Biochemist: How does a small helical protein grip a surface made mostly of greasy and aromatic side chains, with few polar groups to fix its position? That is the problem at this site on Outer membrane protein W from Pseudomonadota.

The target is: MKKLLTIVLVLAAGQALAVEKGDWLLHMRAININPNDDSSALRVEGAAVPGTSVSVDDNYSLDISIGYMISDHWAIELLADLSSKHTVSAHGLSALGVPDGTDVVDTNVLPPTVFLQYQFRPTASVRPYFGVGANYTHFFNEELSGPAQEVLGAENLDLDSSFGWAAQFGIDWELSNNWSFNMDVKYIDINTEATFNTALGSAAVDVDINPTVIGIGFGKTF

The starting minibinder, of 64 residues, is: SEYYEHERILEALIDRLEEMKADPNVEPLMKIIIQFEIDIFEALLEAVKEKREAEEAAEAAANQ

The predicted pose of the binder on its target:
């Protein structure tokens, strides 16, 4: 009986603090990935094709992140996104039979990101945080659309992986039982070069994606 | 029982990451990064299991 009371008091005392050193922070969010996209003109055999560009759509996805409090204010957070699918559209190729805004590429995007995060008020019921970090983004399962293949003779598409910085700001609102409601916004520095072959030779385009990622969801502290 | 749900969620997430790592279209550096993510989630899963086991032991002691 006295040993059980001691154990119960220790467990109850642990629940008095919102987050502290040694805690794990799991976040699960629905996100909107909104590119701040910009591109070069298409190049064929190294020569720019004036008036051409590409754009990247926004999309919705889920993200999952895991943080670990390395001190009472500092965490390391890993963003383990489950990949998202994005569509790239071409512009300035209507004279070749590709209407403006035609979808030309679909790709999966996997942007693992690590943050060093500061919790401004770790013991409060409302916990804002800010982080900076590094991102590595891999593109895979690149698919050229019918128009890209049939009209341009495009094949062998490759998008370079990207390494860049990231920043985040978020807020946890404590609910109960170490659950929280979460809102989070990120900016991720992502840039790539798309390369492919056409009937006219080798082609490339530089694409700045640089998304703003806005999420809402839940956090759980362990 | 809440711990068991968290464990199942974490196990499902780890399984998804293993599936992504097994995708032959994912480059080798990314597979290494995904394995690091798996290791981190497995560490959390172990921490959750330890808390559950400690709570179960406390309950068993109370019932004696």
């Amino acid at each position: 009986m006295k040993k059980l009371l001691t154990i119960v008091l220790v467990l109850a005392a642990g629940q008095a603090l919102a987050v502290e050193k040694g805690d794990w922070l799991l976040h699960m969010r629905a996100i909107n990935i909104n590119p701040n996209d910009d591109s070069s003109a298409l190049r064929v055999e190294g020569a720019a094709v004036p008036g051409t560009s590409v754009s990247v759509d926004d999309n919705y996805s889920l993200d999952i992140s895991i943080g670990y409090m390395i001190s009472d204010h500092w965490a390391i957070e890993l963003l383990a996104d489950l990949s998202s699918k994005h569509t790239v559209s071409a512009h300035g190729l209507s004279a070749l039979g590709v209407p403006d805004g035609t979808d030309v590429v679909d790709t999966n995007v996997l942007p693992p990101t690590v943050f060093l995060q500061y919790q401004f008020r770790p013991t409060a019921s409302v916990r804002p945080y800010f982080g900076v970090g590094a991102n590595y983004t891999h593109f895979f399962n690149e698919e050229l659309s019918g128009p890209a293949q049939e009209v341009l003779g495009a094949e062998n598409l490759d998008l370079d992986s990207s390494f860049g910085w990231a920043a985040q700001f978020g807020i946890d609102w404590e609910l109960s039982n170490n659950w929280s409601f979460n809102m989070d916004v990120k900016y991720i520095d992502i840039n790539t070069e798309a390369t492919f072959n056409t009937a006219l030779g080798s082609a490339a385009v530089d694409v700045d994606i640089n998304p703003t990622v806005i999420g809402i969801g839940f956090g759980k502290t362990f | 029982s809440e711990y068991y749900e968290h464990e199942r969620i974490l196990e499902a997430l780890i399984d998804r990451l293993e599936e992504m790592k097994a995708d032959p279209n994912v480059e080798p550096l990314m597979k290494i990064i995904i394995q690091f993510e798996i290791d981190i989630f497995e560490a959390l899963l172990e921490a959750v299991k330890e808390k559950r086991e400690a709570e179960e032991a406390a309950e068993a002691a109370a019932n004696q």

Structural biologist: It lays two helices and their connecting loop against the target. The structures and binding effects here are all computed, not measured, and may be mistaken.

Biochemist: The first step swaps the binder's Arg16 to Leu, Met30 to Glu and Phe41 to Met. What happens?

Structural biologist: The variant is inferior by the score, so the start remains the working design. On helix 2, Met30 normally rests against the target's Leu110, Pro112, Tyr136 and His138, and Phe41 against its Ile64, Ile66 and Ala80. Arg16, on helix 1, only grazes the surface. The variant cannot be placed reliably. Burying a charge at position 30 may be costly, but no swap is isolated.

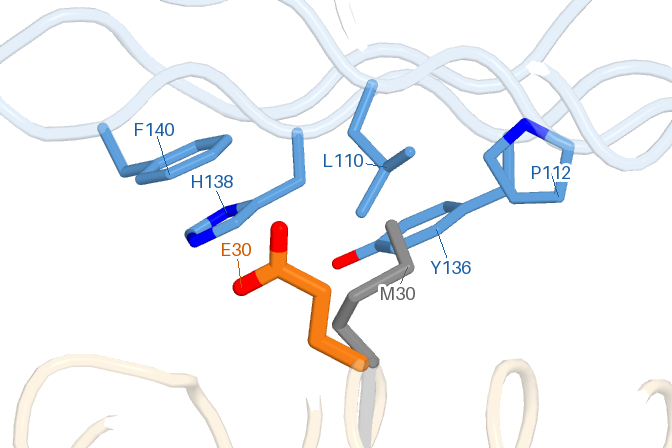
Met30 to Glu, overlaid on the earlier pose, with the old side chain gray, the new one orange, and target residues including Leu110, Pro112 and Tyr136 blue. Throughout, dashed lines are the polar contacts of just the one model drawn; the discussion ignores those that don't recur across predictions.

Biochemist: What about Met20 to Leu with Ile40 to Val?

Structural biologist: That pair is expected to help and enters the working design. On helix 1, Leu20 keeps target Leu82 but releases Leu110. On helix 2, the smaller Val40 still reaches target Ile66 and Leu78. Binder Arg16 settles against Leu82, while binder Glu27 loses a hydrogen bond to target His138. Both swaps stay hydrophobic, and the contacts don't clearly explain the gain.

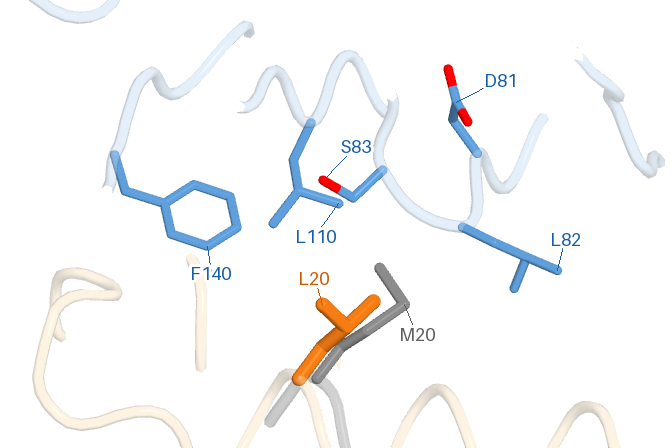
Met20 to Leu near target Leu82, Ser83 and Leu110.

Biochemist: And Glu37 to Arg?

Structural biologist: It is far inferior by the score, so Glu37 stays. This helix 2 glutamate lies against target Leu78 and Ala80, whereas arginine leaves the binder without a dependable placement. Perhaps the longer side chain cannot fit there.

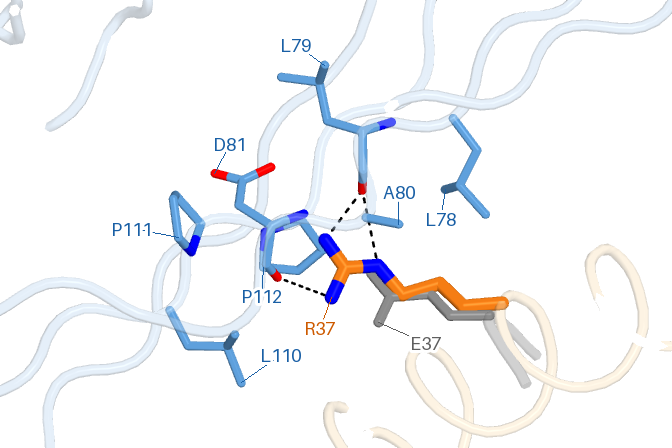
Glu37 to Arg near target Leu78, Ala80 and Asp81.

Biochemist: How do Met30 to His, Ala43 to Phe and Lys51 to Tyr fare?

Structural biologist: They are expected to hurt badly and are dropped. Along helix 2, Met30 fills the patch around target Pro112, Ala43 meets target Trp24, and Lys51 meets target Phe222. With rigid rings at all three positions, the binding arrangement becomes uncertain. Crowding is plausible, though where is unclear.

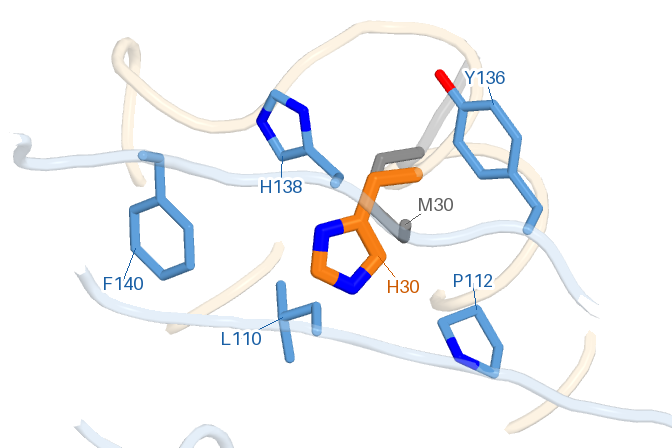
Met30 to His, overlaid on the earlier pose, beside target Leu110, Pro112, Tyr136 and His138.

Biochemist: What comes of Leu10 to Val, Glu27 to His and Ile33 to Val?

Structural biologist: By the score this is far inferior, and none is kept. The binder's loop residue Glu27 hydrogen-bonds to target Tyr136 and Ser161, with a backbone bond to His138. Binder Ile33 covers target Pro112 and Tyr136, and Leu10 skims target Leu26. No convincing complex emerges for the variant, possibly because it loses the carboxylate and some hydrophobic reach together.

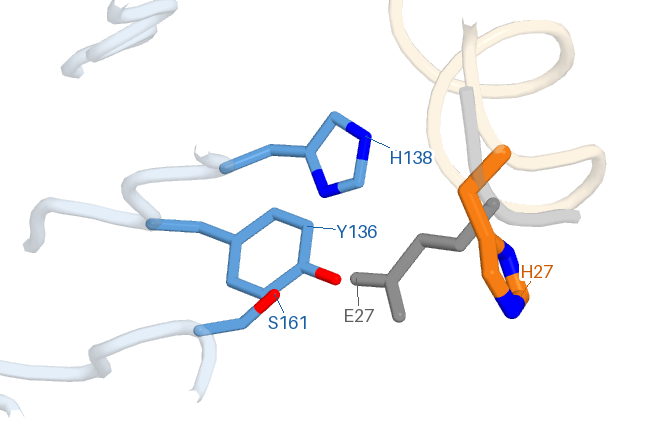
Glu27 to His near target Tyr136, His138 and Ser161.

Biochemist: Suppose the swaps are Met30 to Leu, Ile33 to Leu and Val40 to Trp.

Structural biologist: They are expected to hurt, so the working design stands. Leu30 gains target Phe140 but leaves Tyr136, and neither new leucine reaches target Pro112. Trp40 keeps valine's partners and adds target Ile76. Binder Arg16 and Glu27 also lose hydrogen bonds. Uncovering Pro112 may outweigh the added contacts, but the effects can't be separated.

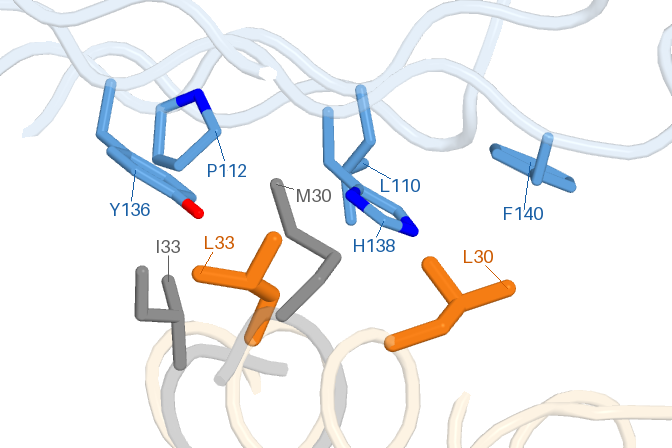
Met30 to Leu and Ile33 to Leu around target Pro112, Tyr136 and Phe140.

Biochemist: What does Ala47 to Lys do?

Structural biologist: It is superior by the score and is carried forward. On helix 2, alanine scarcely reaches target Trp24, while lysine lies against both Trp24 and Phe222. Binder Tyr3 also gains contact with Phe222. Lysine's long hydrocarbon stem probably suits these aromatic rings.

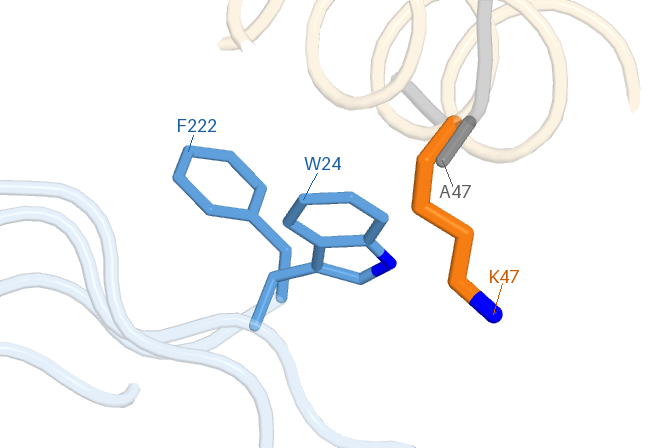
Ala47 to Lys beside target Trp24 and Phe222.

Biochemist: And His6 to Asp?

Structural biologist: The score is about level, so His6 stays on helix 1. Histidine touches target Trp179, Lys220 and Phe222. Aspartate gives up Trp179 but forms a salt bridge with Lys220, while binder Tyr3 and Lys47 lose Phe222. The charge pair and new contacts in the binder's loop may offset the lost packing.

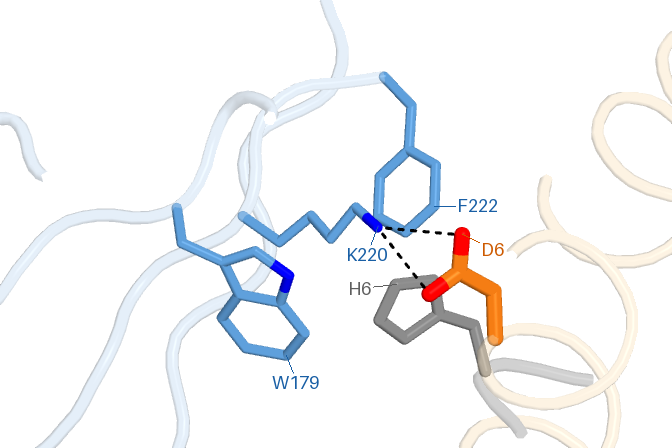
His6 to Asp near target Trp179, Lys220 and Phe222.

Biochemist: How about Asp23 to Glu?

Structural biologist: It is expected to make little difference and isn't adopted. In the loop, aspartate brushes target Phe140 and Asn141. The longer glutamate rests on Phe140, and binder Asn25 gains a backbone hydrogen bond to target His138, with no evident benefit.

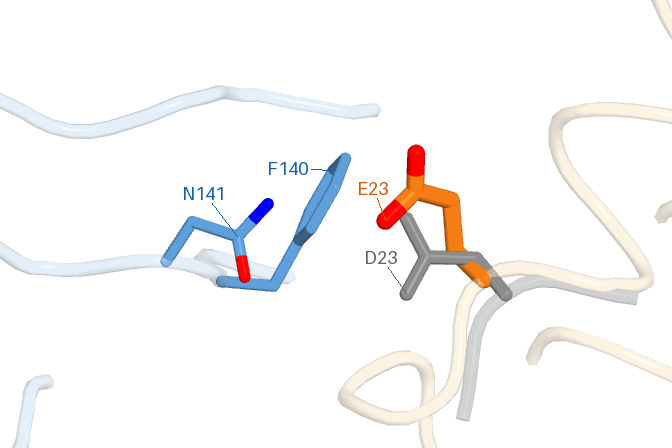
Asp23 to Glu beside target Phe140 and Asn141.

Biochemist: What happens with Met30 to Trp?

Structural biologist: That swap is expected to hurt greatly, so methionine remains. Tryptophan loses target Leu110, adds Thr137 and hydrogen-bonds to His138. Meanwhile binder Glu27 loses its hydrogen bonds to target Tyr136, His138 and Ser161. The bulky ring seems to dislodge the neighbouring loop, where flexible methionine fits alongside it.

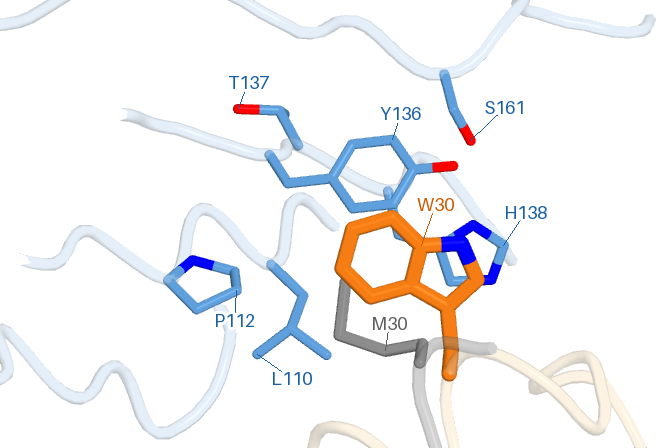
Met30 to Trp among target Leu110, Pro112, Tyr136, Thr137 and His138.

Biochemist: And Glu5 to Phe?

Structural biologist: The result is superior by the score and becomes the working design. Glutamate at this helix 1 position has no lasting target contact, and phenylalanine only brushes target Trp179. An aromatic neighbour may suit that ring, though so light a touch explains little.

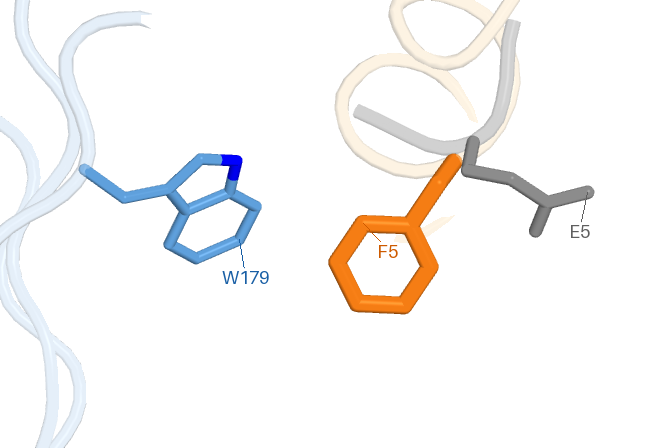
Glu5 to Phe near target Trp179.

Biochemist: Where does Asn25 to Gln lead?

Structural biologist: To roughly a tie by the score, so Asn25 is retained. This loop asparagine hydrogen-bonds to target Asn141. Glutamine keeps that bond, adds backbone hydrogen bonds with target His138 and Asn141, and leans on Phe140. Binder Leu20, which by now touches target Leu110 again, loses it. Extra hydrogen bonds may gain little when they replace bonds to water.

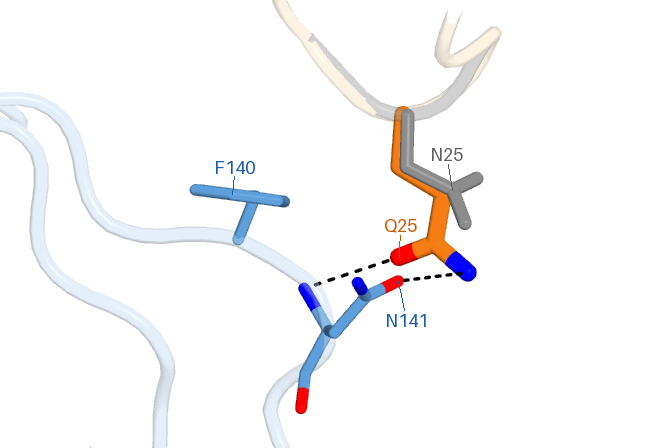
Asn25 to Gln beside target Phe140 and Asn141.

Biochemist: What of Leu17 to Pro, Glu37 to Gln and Phe41 to His?

Structural biologist: This step is far inferior by the score and is discarded. Glu37 touches target Leu78 near the like-charged Asp81, so glutamine could ease repulsion. But histidine puts a polar ring where Phe41 meets target Ile64, Ile66 and Ala80, and proline could distort helix 1 where Leu17 grazes Asp81. The variant has no trustworthy placement, so these remain inferences.

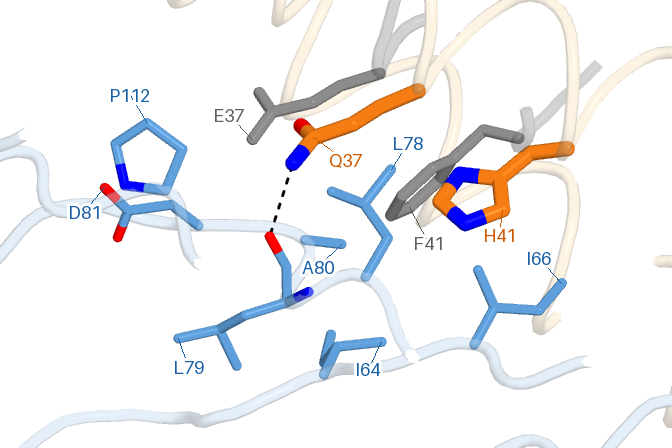
Glu37 to Gln and Phe41 to His near target Ile64, Ile66, Leu78 and Asp81.

Biochemist: And Glu2 to Val?

Structural biologist: It is expected neither to help nor to hurt much, and Glu2 stays. At the start of helix 1, valine trades a salt bridge with target Lys220 for contact with Trp179, and binder Phe5 picks up target Met28. The nonpolar contacts apparently compensate.

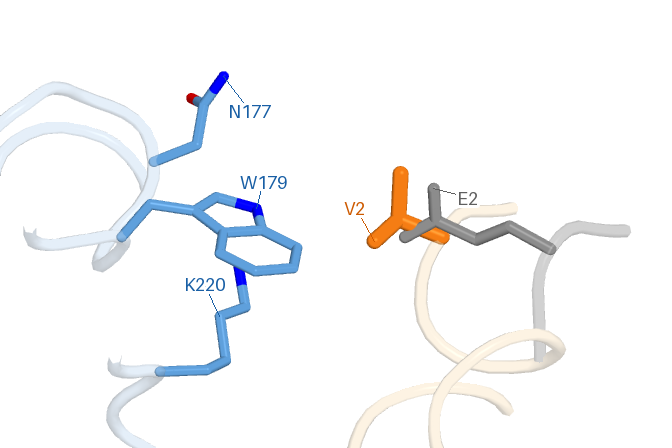
Glu2 to Val near target Asn177, Trp179 and Lys220.

Biochemist: How does Leu44 to Asn fare?

Structural biologist: It is expected to hurt severely, so leucine is kept. From helix 2, Leu44 nestles among target Trp24, Leu26, Ile66 and Phe222. Asparagine retains only Trp24 and Ile66. Binder Val40 also loses Ile66, and His6 shifts from target Trp179 and Lys220 to Leu26. A polar amide is probably ill suited to this oily patch.

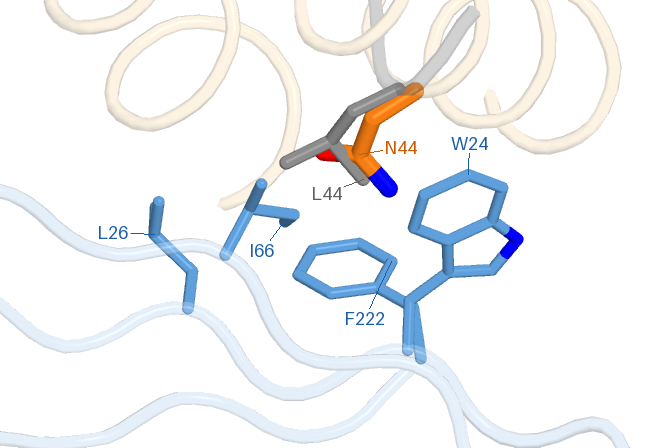
Leu44 to Asn among target Trp24, Leu26, Ile66 and Phe222.

Biochemist: What about Leu13 to Thr, Glu27 to Asp and Leu29 to Phe?

Structural biologist: Together they are superior by the score, and all are kept. On helix 1, Thr13 largely withdraws from target Ile64 and Leu82. The shorter Asp27 trades a hydrogen bond to target Ser161 for another to His138, keeping Tyr136. On helix 2, Phe29 replaces leucine against Tyr136, and binder Leu10 settles onto target Leu26. Ring pairing or a snugger loop could contribute, but no single swap can be credited.

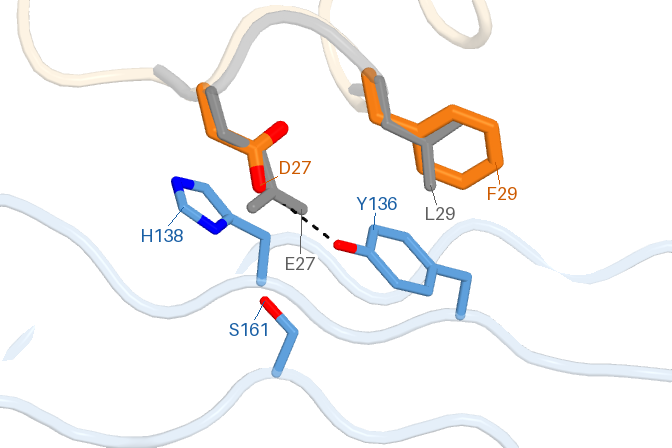
Glu27 to Asp and Leu29 to Phe near target Tyr136, His138 and Ser161.

Biochemist: Which design ranks highest overall?

Structural biologist: The one carrying Phe5, Thr13, Leu20, Asp27, Phe29, Val40 and Lys47. It is far superior to the start by the score, with a confidently predicted interface.

Its sequence is: SEYYFHERILEATIDRLEELKADPNVDPFMKIIIQFEIDVFEALLEKVKEKREAEEAAEAAANQ

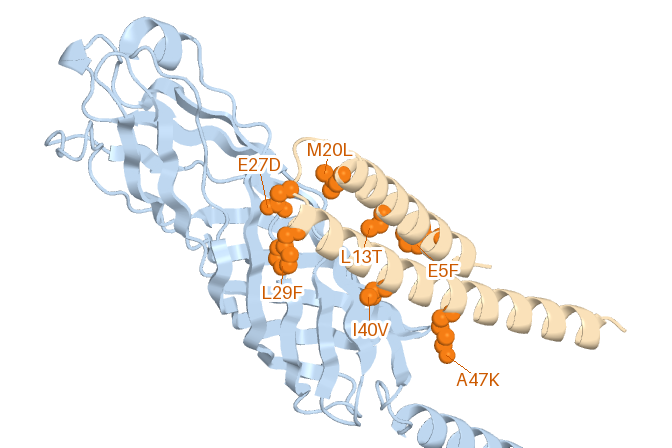
The final complex, with the target pale blue, the binder pale orange and side chains that differ from the start as orange spheres.

Biochemist: So what does this target want from a binder?

Structural biologist: The predictions favor a mostly hydrophobic face on helix 2. The clearest cases are flexible Met30 against target Leu110 and Pro112, and Leu44 among target Trp24, Leu26, Ile66 and Phe222. Lys47 offers those rings a long side chain, and helix 1 prefers Phe5 to glutamate near target Trp179.

Grouped swaps give weaker support to a compact Val40 and a nonpolar Phe41 over target Ile66, and to a carboxylate at position 27 and a ring at 29 beside target Tyr136. Binder positions 2, 6, 23 and 25 tolerate the alternatives tried. The predictions argue against a bulky ring at 30, arginine at 37 and a polar amide at 44, and against adding contacts at the expense of the hydrogen bonds from position 27.